The target was SlmA, a nucleoid occlusion factor from Mycobacteriales. Its binding site was a largely helical, hydrophobic surface bordered by loops and charged side chains.

Target sequence: MKASTPARCTTGRHDHTPMSSLRQEANTQGVTSAPPADAVLDAARTEFERHGMRRANMDAIARRAGVSRRTLYRRFPTKEALFEHLIEAECLLIFGQLAVAANGQDAQGAIVECFTLAMRLITENRLAGTIIENEPELVIGLNTPSGDKAIVRASALVATSLRHSGVTMPDEAVLAVSEILVRLVGSLLTNRAGVLDITDTVAVRRYAQTYLARMVW

Starting minibinder, 92 residues: SKKEKFAKFMMLLIFRTIENAKKNGEENISPVMLYAALAAPVVAGLAGNAIAAGKTTIKEFVEDLVKLTPDEDDKKAIRKTYKEFLKEEKEE

Here is the predicted structure of the unmutated complex.
């Protein structure tokens, strides 16, 4: 489900609980193989990676997954609903990987490890790469009112985390640094031009150590 | 574990943030999802370590998050999510 992507004229009936639904579906349908296996989502990932959102084909997804068209459309009424569900699933997996990277780290170490891994995940994730290249409007939204709210929300989350990590910075400093980090990652996600080659993990780690970690105290 | 409980809270918060953005007609939901996904892992690692070590609690984290969040509707959403988390935790 889910609500379609917001349009300016839509007050949307939402598709309900995407992340909860993903876990619930995996649990209730995990009758045979390992719980994360989902033939429809795997097929969808491959299709979106190869063709992007616009050219992706629901019939091709159904064929690759080994399900009928009817079965596919019963789960996902539209291509957009399936894509949104897949993106939410990807965010959950990335969340887990980055949380592990911060284990045992102080604030500076966590910044270095999380930034380094985030850049690696962005560059190695074929779905993200295809989206950035072929669906720029999904990423351009970062410069819209919705993107403004997202920056503020993410900055508050990062600032709160830094506050609880033992840094001694006043609130103003912790918020400023958090906004810098959020905007930097968002910018690097959408535009790789510049002196830092985010595909070079050694360079990324050195950059984080030299410039980013030193912003927290 | 405390760290697992915090991870569950963070997932619920991300989900409710996305859901509320859709309900409020935010035109392009992808930026909300993207920034939430990028921010949440830093949060889970740093605050999760402090919670696991007993240096802070999920309640204290939520109180500070509300304090550092400027938008009143977002503050309300965070508080509502925390109440929901507590209810689900009691049912487990």
């Amino acid at each position: 489900m889910k609500a379609s992507t917001p349009a300016r004229c839509t007050t949307g009936r939402h598709d309900h609980t995407p992340m909860s639904s993903l876990r619930q579906e995996a649990n209730t349908q995990g009758v045979t193989s390992a719980p994360p296996a989902d033939a429809v989502l795997d097929a969808a990932r491959t299709e979106f990676e190869r063709h992007g959102m616009r050219r992706a084909n629901m019939d091709a997804i159904a064929r690759r997954a080994g399900v009928s068209r009817r079965t596919l459309y019963r789960r996902f009424p539209t291509k957009e609903a399936l894509f949104e569900h897949l993106i939410e699933a990807e965010c959950l997996l990335i969340f887990g990987q980055l949380a592990v990277a911060a284990n045992g780290q102080d604030a500076q170490g966590a910044i270095v490890e999380c930034f380094t891994l985030a850049m690696r995940l962005i560059t190695e994730n074929r779905l993200a790469g295809t989206i950035i290249e072929n669906e720029p409007e999904l990423v351009i939204g970062l410069n819209t009112p919705s993107g403004d709210k997202a920056i503020v929300r993410a900055s508050a989350l990062v600032a709160t985390s830094l506050r609880h990590s033992g840094v001694t910075m006043p609130d103003e400093a912790v918020l400023a640094v958090s906004e810098i980090l959020v905007r930097l990652v968002g910018s690097l996600l959408t535009n790789r031009a510049g002196v830092l080659d985010i595909t070079d993990t050694v360079a990324v780690r050195r950059y984080a150590q030299t410039y980013l970690a030193r912003m927290v105290w | 574990s405390k760290k697992e409980k915090f991870a569950k809270f963070m997932m619920l918060l991300i989900f409710r943030t996305i859901e509320n953005a859709k309900k409020n007609g935010e035109e392009n939901i992808s930026p909300v999802m993207l920034y939430a996904a990028l921010a949440a892992p830093v949060v889970a690692g740093l605050a999760g370590n402090a919670i696991a070590a007993g240096k802070t609690t999920i309640k204290e984290f939520v109180e500070d998050l509300v304090k550092l969040t400027p938008d009143e509707d977002d503050k309300k959403a965070i508080r509502k999510t925390y109440k929901e988390f507590l209810k689900e935790e009691k049912e487990e």

None of these binders was made or assayed, and every structure and binding effect is a prediction.

In the starting design, binder helix 2 lay against target F95, L98, A154 and L157, flanked by helix 1 on target L92 and F95 and helix 3 on target T160 and H164. Each step applied one or two substitutions to the running best, and they were carried forward only if the variant ranked higher.

Step 1 made I14→F in helix 1, where the isoleucine only grazed target F95. The substitution was predicted to be tolerated, with no gain. The ring reached target C91 while binder M10 lost its packing on F95, so one contact may simply have replaced another.

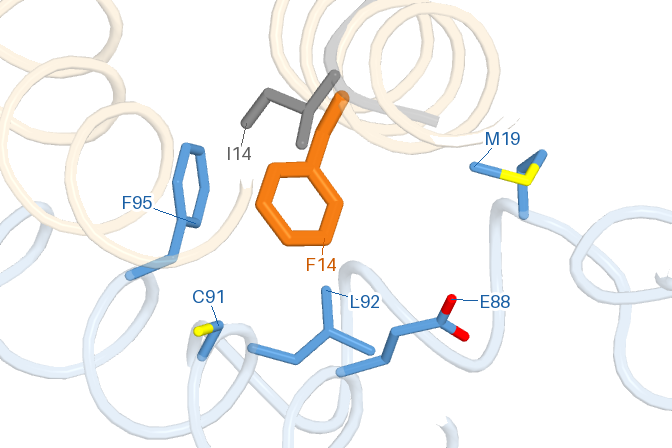
I14→F, with the old side chain gray, the new one orange, and target residues including C91, L92 and F95 blue. In every panel, a dashed line is a polar contact in that particular model; some don't hold up in repeat predictions, and the text doesn't count them.

Step 2 combined K23→R in helix 1 with V43→N in helix 2. The lysine had no stable target contact, and the valine rested on target L157. Computed binding stayed about level. Binder R23 also found no partner, while N43 kept the L157 contact and hydrogen-bonded to target S161. The cost of shielding a polar amide from water may have offset that bond.

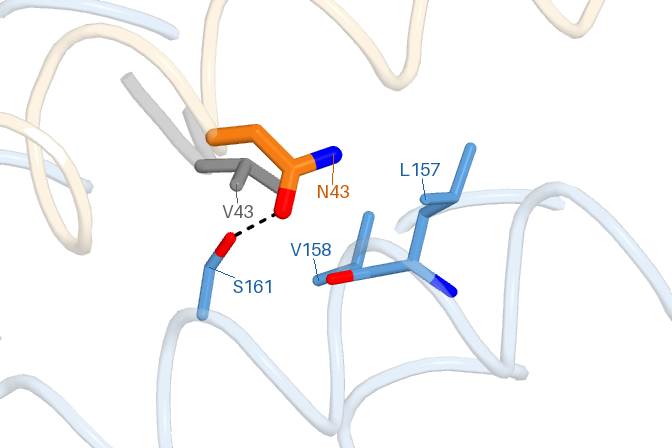
V43→N beside target L157, V158 and S161.

Step 3 introduced P41→M and G45→L in helix 2, where the proline lay against target L98 and the glycine skimmed target A102. The variant ranked alongside the running best. Binder M41 contacted target I94, F95 and L98, and L45 met target L98, A102 and C114, but binder K3 lost its hydrogen bond to target N103. The contacts did not clearly explain why so much added packing brought no benefit.

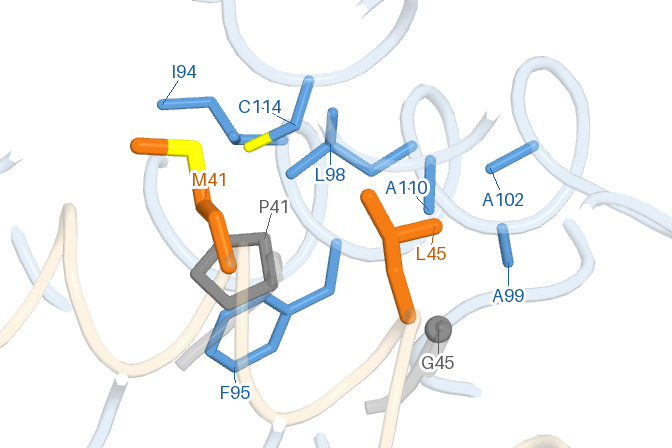
P41→M and G45→L among target I94, F95, L98, A102 and C114.

In step 4, M11→W and F15→L replaced helix 1 residues that touched target L92 and P18, respectively. The pair was predicted to be tolerated. Binder W11 stayed on L92 and L15 met target M19, which suggested an even exchange of nonpolar contacts.

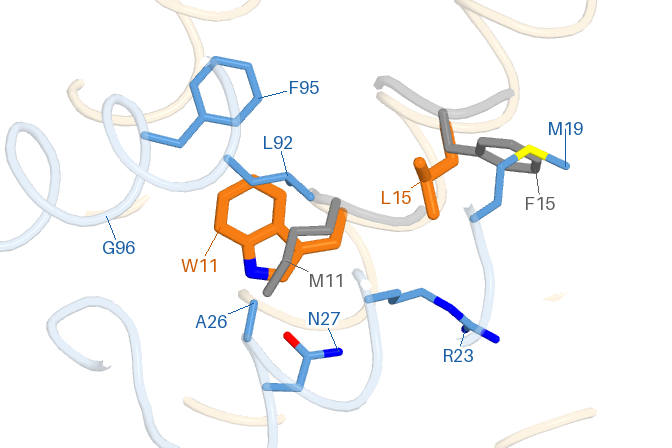
M11→W and F15→L near target M19, A26, L92 and F95.

Step 5 paired P31→V and V43→T in helix 2. The proline had contacted target G141 and G147, and the valine target L157. This variant ranked higher and became the running best. The binder shifted on the site, with its V31 against target S146 and G147 and its E27 engaging target T144 and P145, although contacts with target L142 and V185 were lost. Binder T43 hydrogen-bonded to the L157 backbone and touched target S161. Threonine offers a hydroxyl within a valine-like shape, which may have suited this spot better than asparagine did, but neither substitution was tried alone.

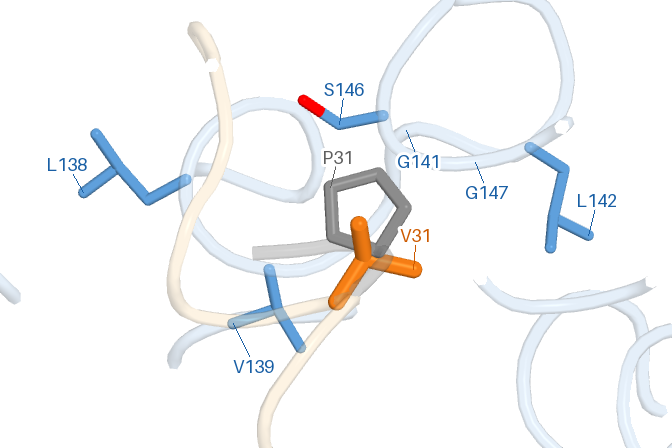
P31→V near target G141, L142, S146 and G147.

Step 6 reversed a helix 1 charge with R16→D, at a position that had no lasting contact with the target. Computed binding hardly moved. The aspartate only brushed target R23, probably too loosely for the opposite charges to matter.

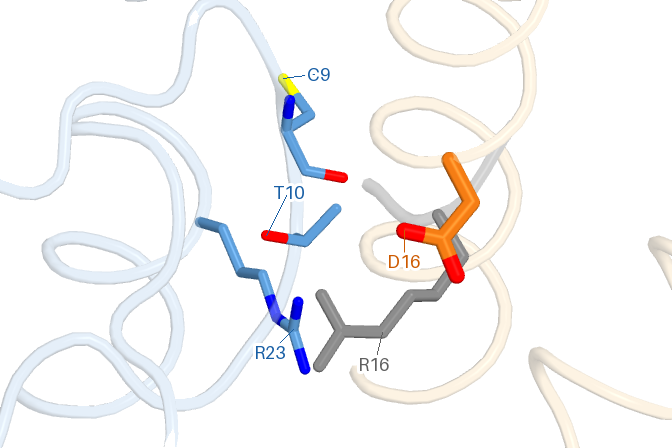
R16→D with target C9, T10 and R23.

Step 7 applied A40→F to a helix 2 alanine that sat on target F95. The ranking was essentially unchanged. The phenylalanine spanned target F95 and L157, but binder A7, E27 and D74 lost packing elsewhere, possibly cancelling the local gain.

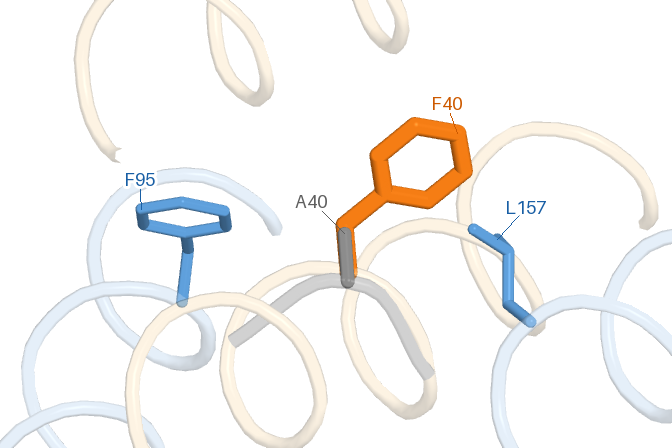
A40→F beside target F95 and L157.

Step 8 made L34→F and A37→I in helix 2, where the leucine lightly touched target C91 and the alanine packed against it. Together they were predicted to be tolerated. Binder F34 reached target L138, G186 and L189, and I37 remained on C91. The salt bridge between binder E26 and target K149 disappeared, which may have counterbalanced the new hydrophobic contacts.

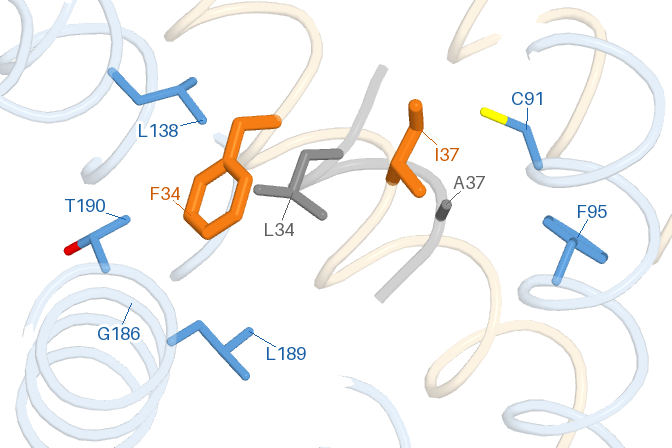
L34→F and A37→I among target C91, L138, G186 and L189.

Step 9 combined L68→R in helix 3 with D74→Q in helix 4. The leucine had packed against target A159, T160 and L175, and the aspartate had formed a salt bridge with target R153. Computed binding went neither up nor down appreciably. Binder R68 paired with target D171 but lay close to the like charge of target R163. Binder Q74 still touched R153, while binder D71 took over the salt bridge, so the electrostatic changes plausibly balanced.

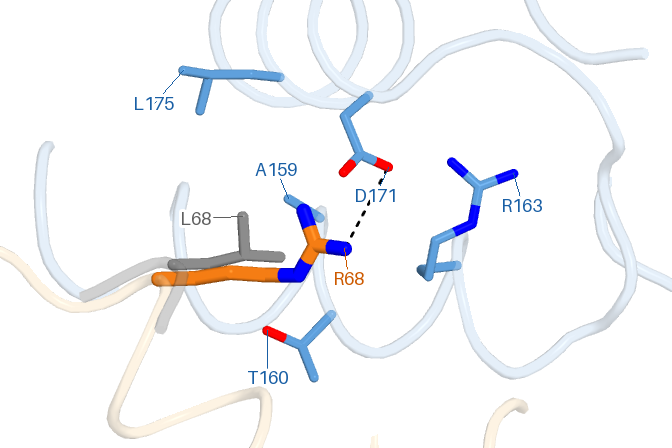
L68→R near target T160, R163, D171 and L175.

Step 10 made K8→R in helix 1, where the lysine scarcely reached target N27. The variant ranked level with the running best. The arginine kept the positive charge and made no persistent contact, consistent with a position that contributed little to the interface.

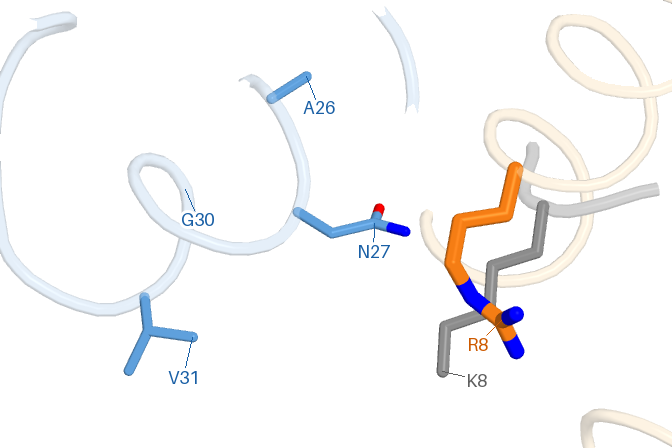
K8→R with target A26, N27, G30 and V31.

In step 11, P41→G removed a helix 2 side chain that by then contacted target F95, L98 and A99. Computed binding went up, and G41 joined V31 and T43 in the running best. The glycine formed a backbone-to-backbone hydrogen bond with target A99, and binder L38 gained packing on target I94. Nearer the start of the helix, binder E26 and N28 replaced E27 in contacting the target stretch from T144 to S146. Glycine has the backbone NH that proline lacks, but so did the methionine in step 3, which gave no gain alongside L45. Its small size may therefore have mattered too, by letting the backbones approach.

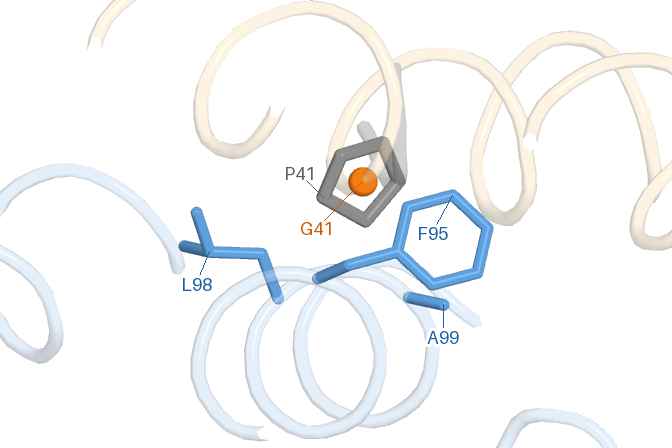
P41→G beside target F95, L98 and A99.

Step 12 introduced A7→F in helix 1 and I29→L in helix 2, replacing residues in marginal contact with target F95 and E84, respectively. The pair was predicted to be tolerated without benefit. Binder F7 lay against target V31, F95, G96 and A99, while L29 remained peripheral. Binder M11 and V42 lost their packing on target L92 and L98, so contact seemed to have been redistributed.

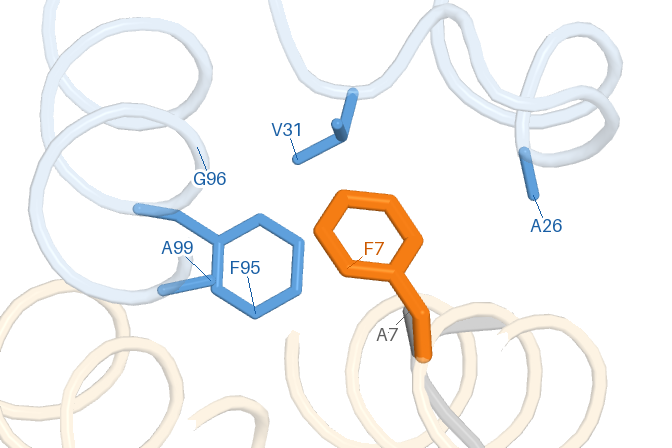
A7→F among target V31, F95, G96 and A99.

Step 13 paired R16→M in helix 1 with S30→I in helix 2. The arginine had no regular partner, and the serine only grazed target I87. The combination was predicted to be advantageous, and both substitutions entered the running best. Binder I30 packed against target F83, E84, I87 and L138, whereas M16 made no stable contact. A branched hydrocarbon covering this mostly nonpolar patch was the likelier explanation, although no variant isolated it.

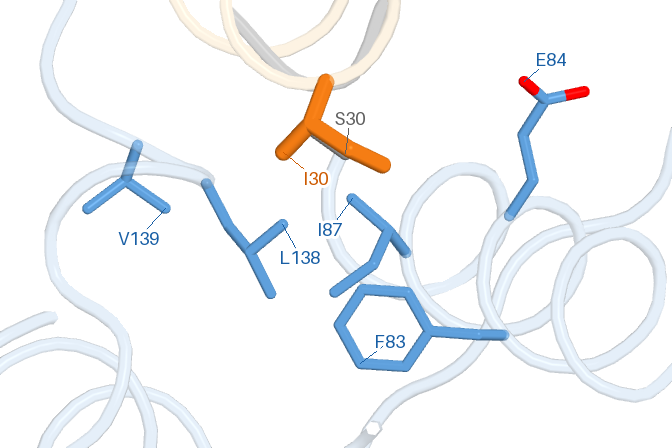
S30→I among target F83, E84, I87 and L138.

Step 14 shortened a helix 3 side chain with L65→A, where the leucine had covered target A156, L157 and T160. Computed binding held about steady. The alanine kept only T160, but binder L13 came into contact with L157 and may have compensated.

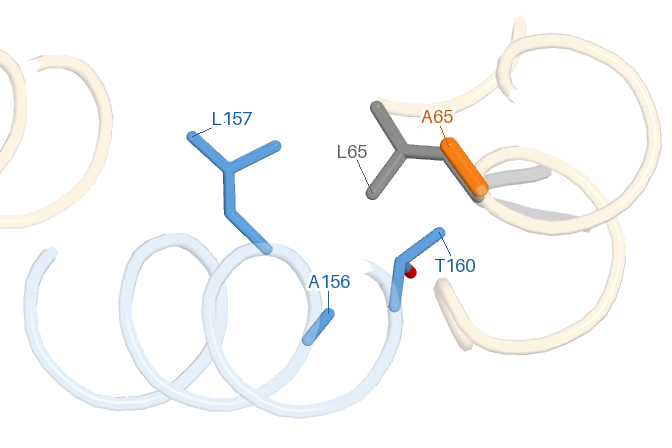
L65→A beside target A156, L157 and T160.

Step 15 combined I14→F with G45→N. The isoleucine now packed against target F95, and the glycine lay at the fringe of target A99, A102 and N103. The variant ranked about the same as the running best. Binder F14 contacted target E88, C91 and L92, while N45 hydrogen-bonded to the backbone of target L98 and A102 and touched target C114. Binder M11, T17 and L38 each gave up an existing contact, perhaps the price of accommodating the larger side chains.

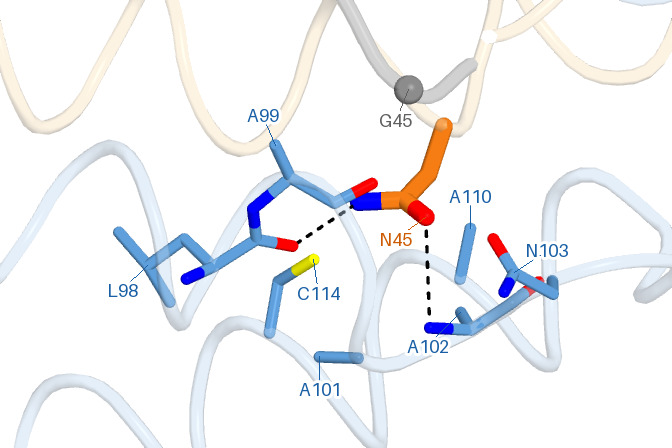
G45→N near target L98, A102, N103 and C114.

Step 16 made L12→F in helix 1 and T56→L in a loop. The leucine had no consistent target contact, whereas the threonine both touched and hydrogen-bonded to target H164. The changes were predicted to be tolerated. Binder F12 remained unengaged, and L56 kept the packing without the hydrogen bond, suggesting that this bond was dispensable.

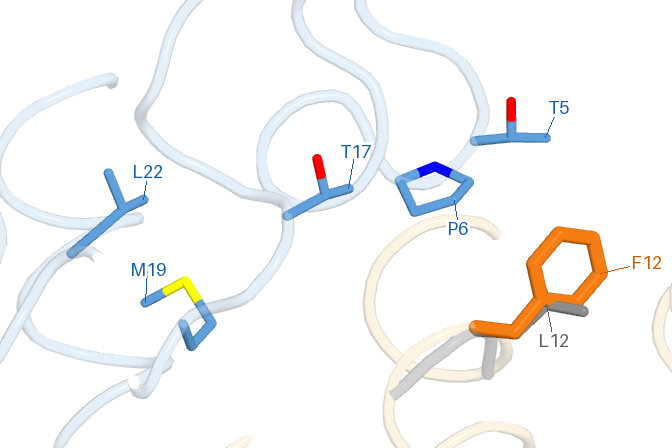
L12→F with target T17, M19 and L22.

Step 17 applied A7→L in helix 1 and E88→L in helix 4. The alanine just reached target F95, and the glutamate had no stable partner on the target. Computed binding was little changed. Binder L7 met target V31 and F95, while L88 made no lasting contact. As with phenylalanine, extra nonpolar surface at position 7 appeared to add little.

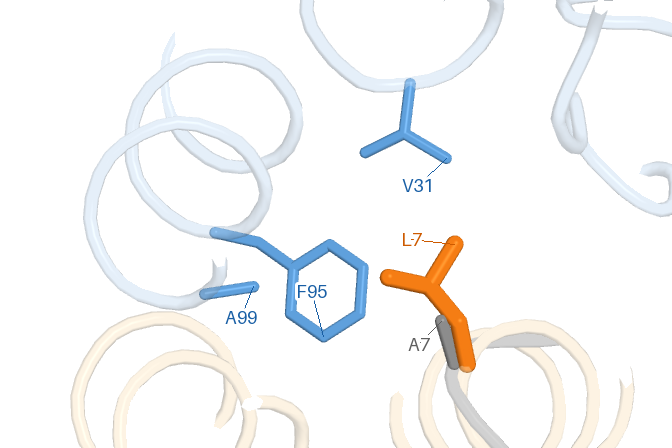
A7→L near target V31, F95 and A99.

The best design overall was that of step 13, which carried R16→M, S30→I, P31→V, P41→G and V43→T. It ranked far higher than the starting design, and its interface was predicted with confidence.

Final sequence: SKKEKFAKFMMLLIFMTIENAKKNGEENIIVVMLYAALAAGVTAGLAGNAIAAGKTTIKEFVEDLVKLTPDEDDKKAIRKTYKEFLKEEKEE

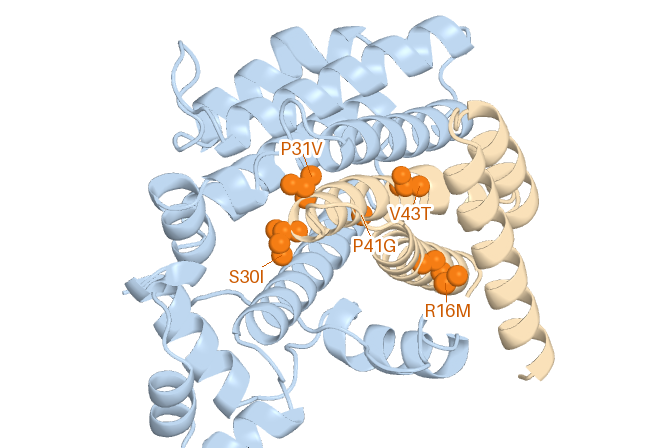
The final complex, with the target pale blue, the binder pale orange, and side chains that differ from the start as orange spheres.

The predictions favored a binder whose helix 2 fitted the site closely. That meant branched nonpolar residues near its start, with I30 on target F83, I87 and L138 and binder V31 on target V139 to G141 in the final model. Further along, they favored glycine at 41 beside the backbone of target A99, and threonine at 43 bonded to the backbone of target L157. Only the glycine's benefit was isolated, since the others came in pairs, I30 with M16.

Much of the remaining modelled interface was hydrophobic. Binder Y35 lay on target I151 and V182, L38 on target I94 and L98, and L46 on target A110 and L162, supported by M10, M11 and F15 in helix 1 and F61 in helix 3. At the rim, binder K22 paired with target E84, binder E26 and D74 with target R153, and binder D64 with target R163. Most of these positions were never varied, so their importance was inferred from contacts alone.

No step was predicted to be damaging, so the evidence on what to avoid was limited. The predictions disfavored proline at 41, and ranked the pairs P31 with V43 and R16 with S30 below their replacements. They gave no reward for added bulk at binder positions 7, 11, 14, 34, 37, 40, 41 or 45, where new contacts often came with losses elsewhere.